Target, the MlrC C-terminal domain-containing protein (microcystin LR degradation protein) from Pseudomonadota: MTERMPGVDAALDQALAKDGTIVLGDASDNPGGGAPGDSTFILRRLLERGIGNACLGPLWDPIAVRIAFDAGVGAKLPLRIGGKIGPLSGDPVDATWEIKALKENMVMTGLAGTPAKLGDCALIATAGVEVVITTFRCQAFGKDVFTQLGCDPSTRKLVVVKSAQHFRASFAPLAADIIMVDAPGVVARDVTTLPYTKIKRPKWPLDELPQSSRA

Starting design, a 64-residue helical minibinder: MTKEEEDQIFKDYMEGLDAASRAFSKAESKIDGEEEINDEFFNSISEHVKLRKLKKKFLKILRK

Folding the sequences together gives this model.
Amino acid sequence: MTERMPGVDAALDQALAKDGTIVLGDASDNPGGGAPGDSTFILRRLLERGIGNACLGPLWDPIAVRIAFDAGVGAKLPLRIGGKIGPLSGDPVDATWEIKALKENMVMTGLAGTPAKLGDCALIATAGVEVVITTFRCQAFGKDVFTQLGCDPSTRKLVVVKSAQHFRASFAPLAADIIMVDAPGVVARDVTTLPYTKIKRPKWPLDELPQSSRA
Amino acid sequence: MTKEEEDQIFKDYMEGLDAASRAFSKAESKIDGEEEINDEFFNSISEHVKLRKLKKKFLKILRK
Repeated sequence: MTERMPGVDAALDQALAKDGTIVLGDASDNPGGGAPGDSTFILRRLLERGIGNACLGPLWDPIAVRIAFDAGVGAKLPLRIGGKIGPLSGDPVDATWEIKALKENMVMTGLAGTPAKLGDCALIATAGVEVVITTFRCQAFGKDVFTQLGCDPSTRKLVVVKSAQHFRASFAPLAADIIMVDAPGVVARDVTTLPYTKIKRPKWPLDELPQSSRA
Repeated sequence: MTKEEEDQIFKDYMEGLDAASRAFSKAESKIDGEEEINDEFFNSISEHVKLRKLKKKFLKILRK
């Protein structure tokens, strides 16, 4: 019997109840599984609930990155963050953000030390929440997605990553716990998080049965 | 600059963000690779070109 992954608010509640740094995985918006990487469901609840001491990334938003570069480090301005690709990305988050850091042509450490290109990136912050926005889609392979921009995830209460599995090697050593979040998104957990996969109409030869187990 | 003028510049910037975000979503759905998201891609989107001008005006009042 597989335990159900908590929804966004339940995952936040569980994380806040624990000591140490808690890593939250957003597998449903994992670019490694084909998702846009711009969903705002977790970010929005952090801000709405006033939960700070948090970092989140990578979040794909090329428009916001270009604005951040033009504004420069230290600027505080309205940005419309994420939620740009479709309904499974949630709504954009409109807030006033501070531009904390900029990095051209950022490269994150990927699988087995291979380079993962992120393009131009920015660290932006509001209300105690820091977000890494990127030009290219990539899942969170390494904690250097944060540290290259001056954000040390080991000193935050919450670290939210867009990844399903490959983040664990870099983030588990700094985590007191890892909680996978059942958030809306393009890449859904297989058997335990969907009411069902779409029931495909039979065709010839007969389709394989959909994966529909529930925990 | 008058308060009313600054208010309008801010309003235009916020509306421009919204319009550019919607136009970006539509344009992005038509490309095959994210390396195509470059200066030429953004320059081909009239809402982004307009946002660039609105952003310049807004940044001037932001910087004093």

The site on the target has three parts. A helix presents Pro62, Ile63, Ile67 and Ala71 alongside the charged Arg66 and Asp70, a strand runs from Ala75 to Arg80, and loops supply Trp60, Lys84, Ile85, Phe136 and Arg137. All structures and outcomes below are computed predictions, untested by experiment.

The mutation F42R, in the binder's second helix, is strongly disfavored by the calculation. Phe42 rests against target Pro62, Ile63 and Arg66, whereas the mutant cannot be placed reliably on the target. A positive side chain probably suits neither the nonpolar residues nor the like charge of Arg66.

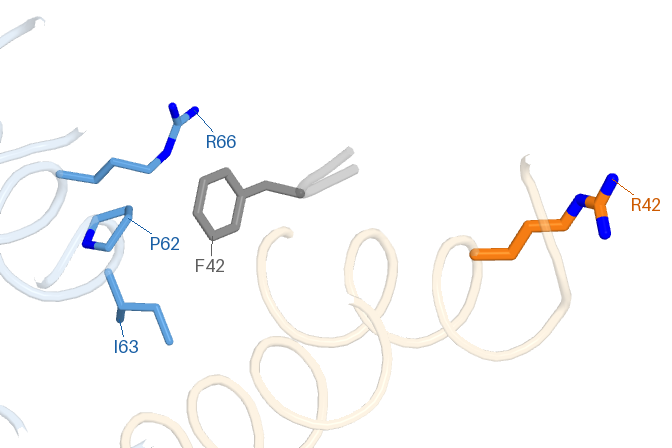
F42R laid onto the earlier pose, with the old side chain in gray, the new one in orange and target Pro62, Ile63 and Arg66 in blue. Here and below, any dashes link polar atoms that lie close in one sampled model; a bond that most other predictions lack is treated as absent in the text.

L17Q, in the first helix, is predicted to be helpful and gives the best design so far. Leu17 lies against target Leu79 and Arg80, while Gln17 meets Ile63 and Ile67 in a shifted pose. Binder Ser25 gains a hydrogen bond to target Arg137, and binder Tyr13 loses its bond to the backbone of target Pro78. The benefit may therefore come from the repositioning as much as from the amide itself.

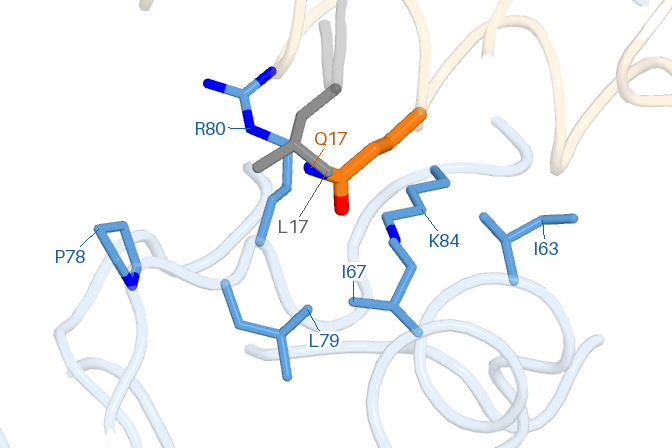
L17Q with target Ile63, Ile67, Leu79 and Arg80.

At the same position, Q17E is computed to be very unfavorable. The binder moves again, and Glu17 contacts target Ile67, Leu79 and Arg80, with a hydrogen bond to the Arg80 backbone. Glutamate is almost the same shape as glutamine, which suggests that the cost lies in holding a charge against partly nonpolar surface.

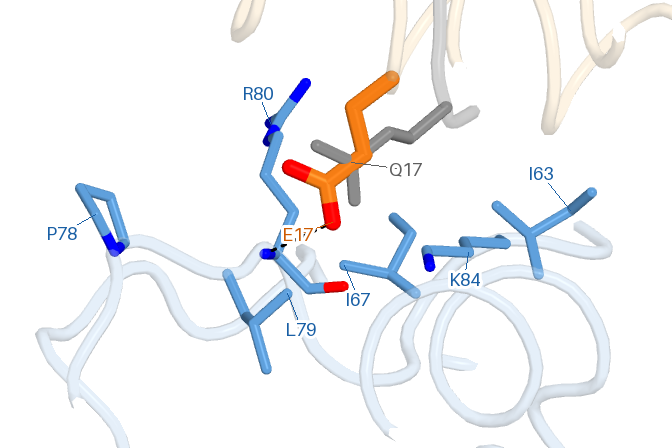
Q17E with target Ile63, Ile67, Leu79 and Arg80.

The calculation strongly disfavors Y13D+D39Q. In the best design so far, Tyr13 in the first helix only grazes target Ile67, and Asp39 in the second forms a salt bridge with target Arg66. The mutant has no dependable pose. Either exchanging the aromatic ring for a charge or removing the salt bridge could be responsible.

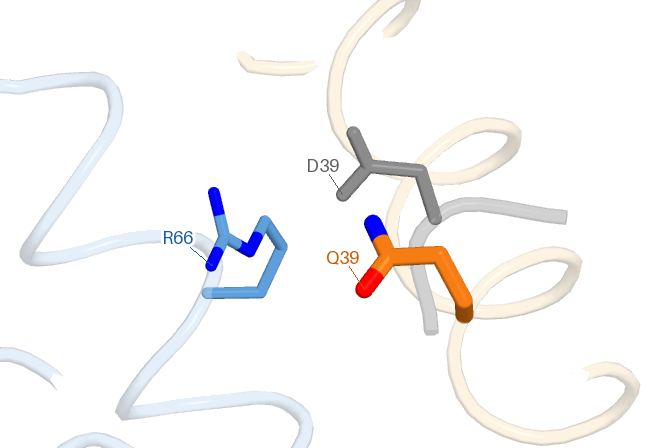
D39Q with target Arg66.

E34I, in the loop after the binder's first helix, is predicted to be very harmful. Both Glu34 and Ile34 lie against target Phe136, so the contacts do not explain the difference.

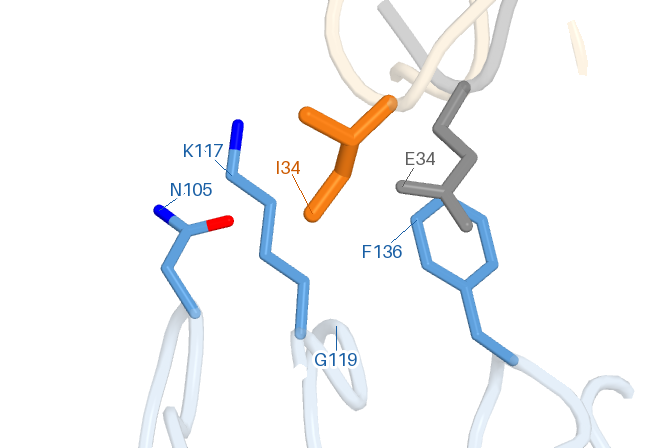
E34I with target Asn105, Lys117, Gly119 and Phe136.

The double mutant Q17D+S25D is computed to be highly unfavorable. Before the change, Gln17 contacts target Ile63 and Ile67, and Ser25 touches target Trp60 and hydrogen bonds to Arg137. With aspartate at both of these first-helix positions, no reliable complex emerges. This agrees with Q17E in suggesting that an acid is poorly tolerated at position 17, although Asp25 may also contribute.

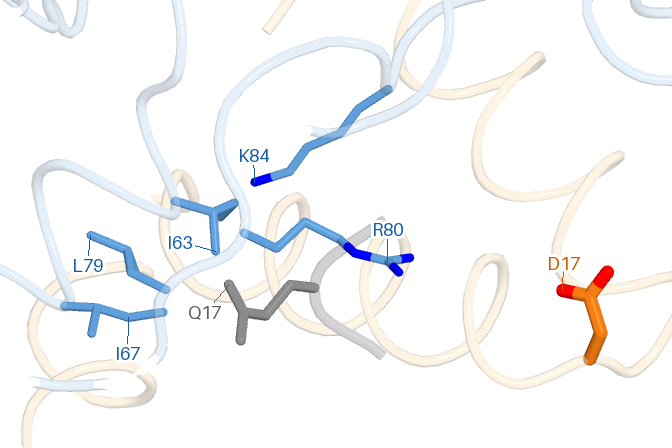
Q17D laid onto the earlier pose, with target Ile63, Ile67, Leu79 and Arg80.

In the binder loop, E34H+I37Y is heavily disfavored by the calculation. Glu34 and Ile37 both contact target Phe136, and His34 and Tyr37 still do, but the pose changes. The rings may fit the loop poorly, though replacing Glu34 is already costly in E34I, so the effect of Tyr37 is unclear.

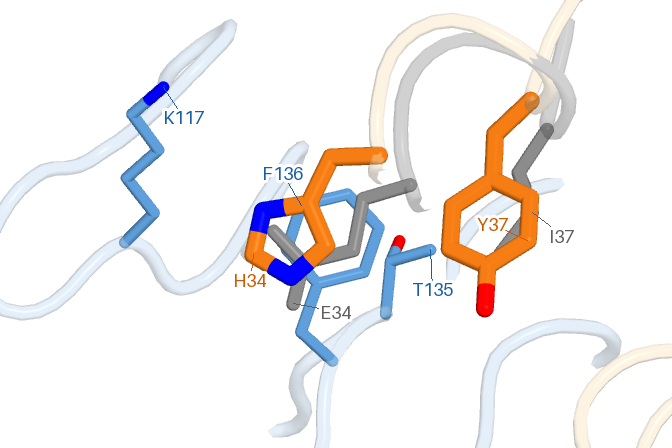
E34H+I37Y with target Lys117, Thr135 and Phe136.

D18T+F42A is predicted to be harmful. In the first helix, Thr18 offers target Arg80 a hydrogen bond in place of the Asp18 salt bridge. Ala42 makes no lasting contact where Phe42 covers target Pro62 and Arg66. The binder shifts, gaining hydrogen bonds from Gln17 and Ser21 to the target's Arg80 backbone and Lys84, respectively, but its loop leaves target Phe136 and its Asp39 parts from Arg66. Losing the ring plausibly loosens that side of the interface, although neither mutation is tested alone.

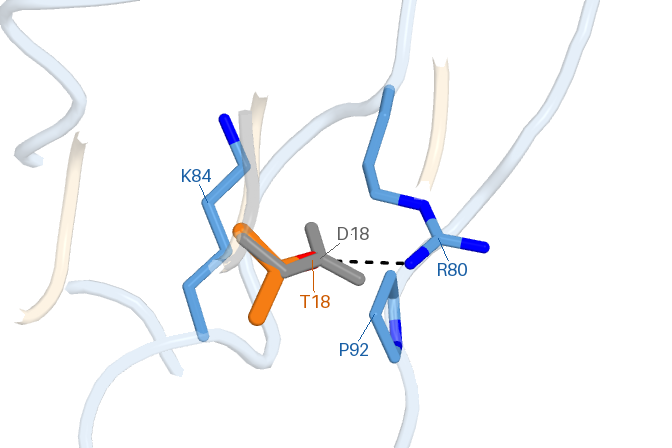
D18T, with the old binder laid onto the new pose, beside target Arg80, Lys84 and Pro92.

For E34F, the computed effect is very unfavorable. Phe34 keeps the contact with target Phe136 and also reaches Lys117, while binder Phe42 picks up target Thr135. The added contacts do not account for the result. Since every replacement of Glu34 fares badly, its carboxylate may matter, perhaps through attraction to the nearby target Lys117 and Arg137.

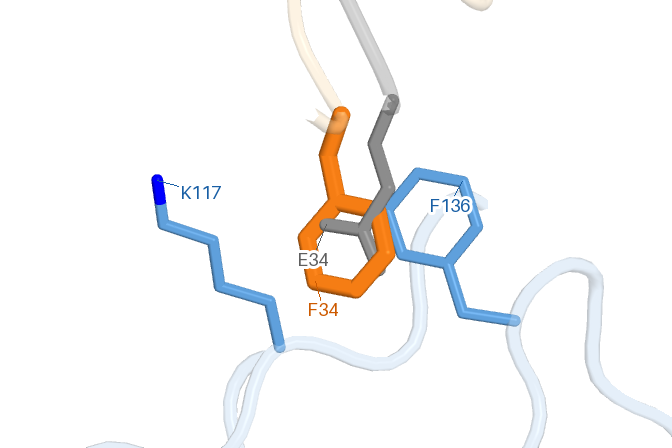
E34F with target Lys117 and Phe136.

S25L is strongly favored by the calculation and joins L17Q in the best design so far. Leu25 gives up the serine's hydrogen bond to target Arg137 and settles against both Trp60 and Ile85, a nonpolar patch that probably suits the larger aliphatic side chain. As the pose adjusts, binder Tyr13 returns to target Pro78 and bonds to its backbone again, and binder Met14 reaches target Asp94.

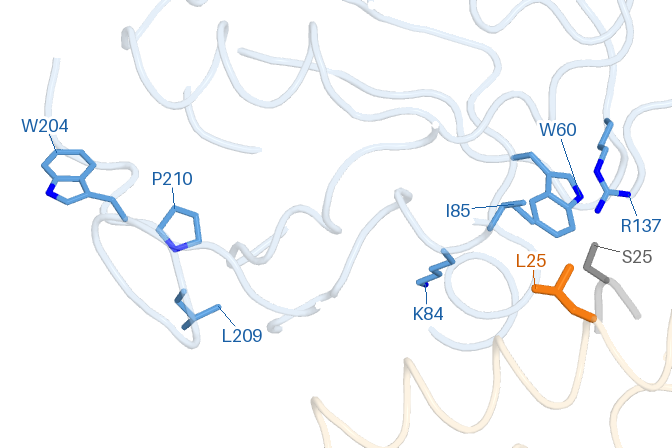
S25L with target Trp60, Lys84, Ile85 and Arg137.

In the third helix, K55T+F58V is computed to be favorable, and both mutations are carried forward. Lys55 forms a salt bridge with target Asp70 and touches Leu77, and Phe58 rests on target Pro78. Their smaller replacements do little directly: Thr55 only brushes the target, and Val58 has no persistent partner. Elsewhere, binder Gln17 gains a hydrogen bond to the Pro78 backbone, and binder Phe42 and Leu59 reach target Thr135 and Ala71, respectively, while binder Phe10 and Met14 lose some contact. Less bulk may let neighboring residues seat better, but neither mutation can be credited separately.

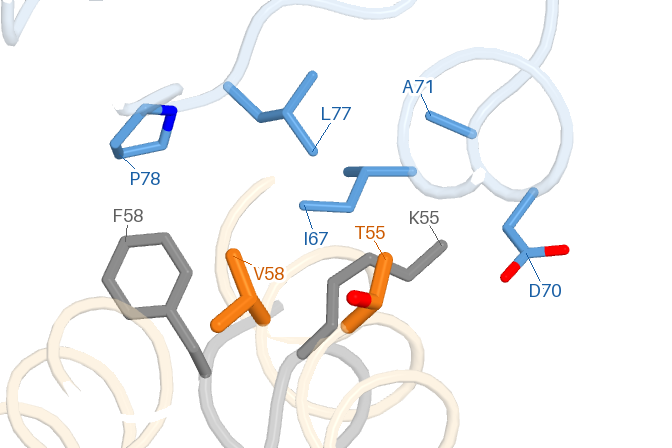
K55T+F58V with target Ile67, Asp70, Ala71, Leu77 and Pro78.

D18L is predicted to be harmless but brings no clear gain, so Asp18 stays. Leu18 lacks the salt bridge to target Arg80 and instead lies along Arg80 and Lys84, while binder Met14 regains target Pro78 and Arg80. Nonpolar contact appears to make up for the lost charge pair.

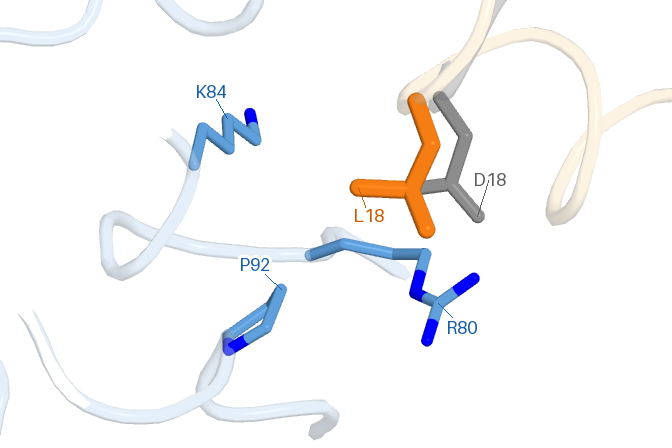
D18L with target Arg80, Lys84 and Pro92.

Near the end of the third helix, L62R is computed to be roughly neutral and is not retained. Arg62 keeps the leucine's contact with target Leu77, and also touches Lys76 and hydrogen bonds to its backbone. Binder Arg52 gains contact with target Asp70 as binder Ile37 loses target Phe136, so the changes may offset one another.

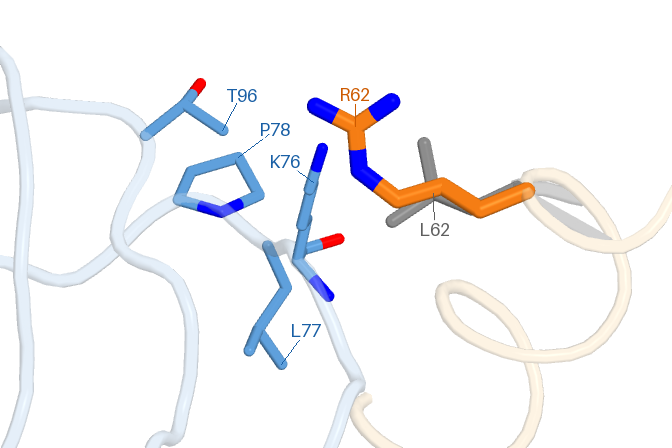
L62R with target Lys76, Leu77, Pro78 and Thr96.

Y13K+E28D, in the first helix, is predicted to be very harmful. In the best design so far, Tyr13 lies on target Pro78 and bonds to its backbone, and Glu28 forms a salt bridge with target Arg137. The mutant's placement is too uncertain to assign contacts. Lysine lacks the flat ring that suits proline, and aspartate has a shorter reach than glutamate, so either could contribute.

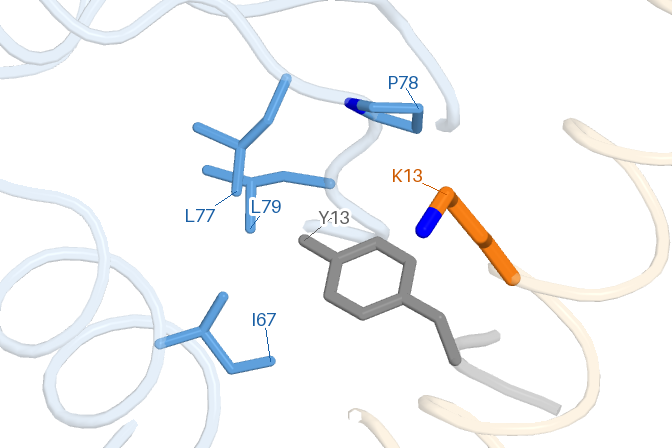
Y13K with target Ile67, Leu77, Pro78 and Leu79.

The calculation is largely indifferent to E28N, and Glu28 is kept. Asn28 loses the salt bridge and only skims target Trp60 and Arg137. That bridge thus seems dispensable, which points toward Y13K as the more damaging mutation in the preceding mutant, although Asp28 is not tested alone.

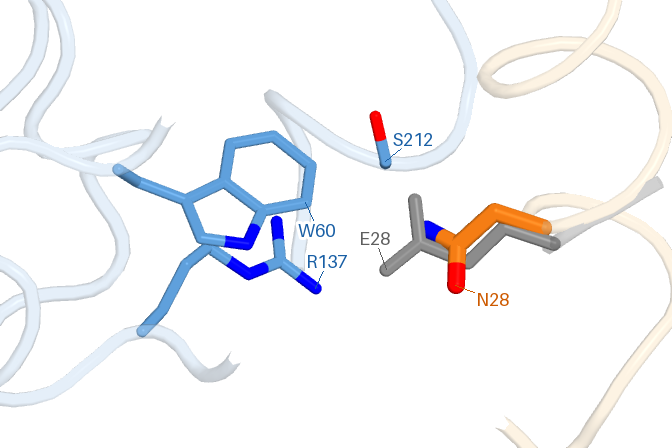
E28N with target Trp60, Arg137 and Ser212.

The best design overall, strongly favored over the start by the calculation, is L17Q+S25L+K55T+F58V: MTKEEEDQIFKDYMEGQDAASRAFLKAESKIDGEEEINDEFFNSISEHVKLRKLTKKVLKILRK

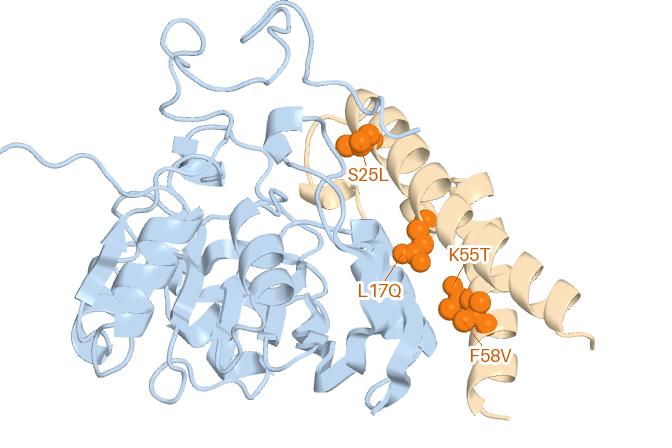
The final complex, with the target in pale blue, the binder in pale orange and the side chains of L17Q+S25L+K55T+F58V as orange spheres.

Against this target, the predictions favor a binder that covers the nonpolar patches and offers neutral hydrogen-bonding groups to the strand backbone. The first helix carries much of the interface. Leucine is preferred to serine at position 25, against target Trp60 and Ile85, with binder Phe24 alongside on Trp60, Pro62 and Ile63. Glutamine is the best residue tried at position 17, where it bonds to the backbone of target Pro78 and Arg80. Binder Tyr13 also appears worth keeping on Pro78, though that evidence comes only from double mutants. Beyond this helix, the predictions favor the aromatic Phe42 over target Pro62, Ile63 and Arg66, and the acidic Glu34 beside target Phe136.

Several salt bridges seem to matter less. Those from binder positions 18 and 28 can be given up at little computed cost, and the smaller Thr55 and Val58 are together preferred to lysine and phenylalanine. The predictions argue against an acid at position 17, arginine at 42, a hydrophobic replacement for Glu34 and, less certainly, a charged residue at 13 or a small one at 42.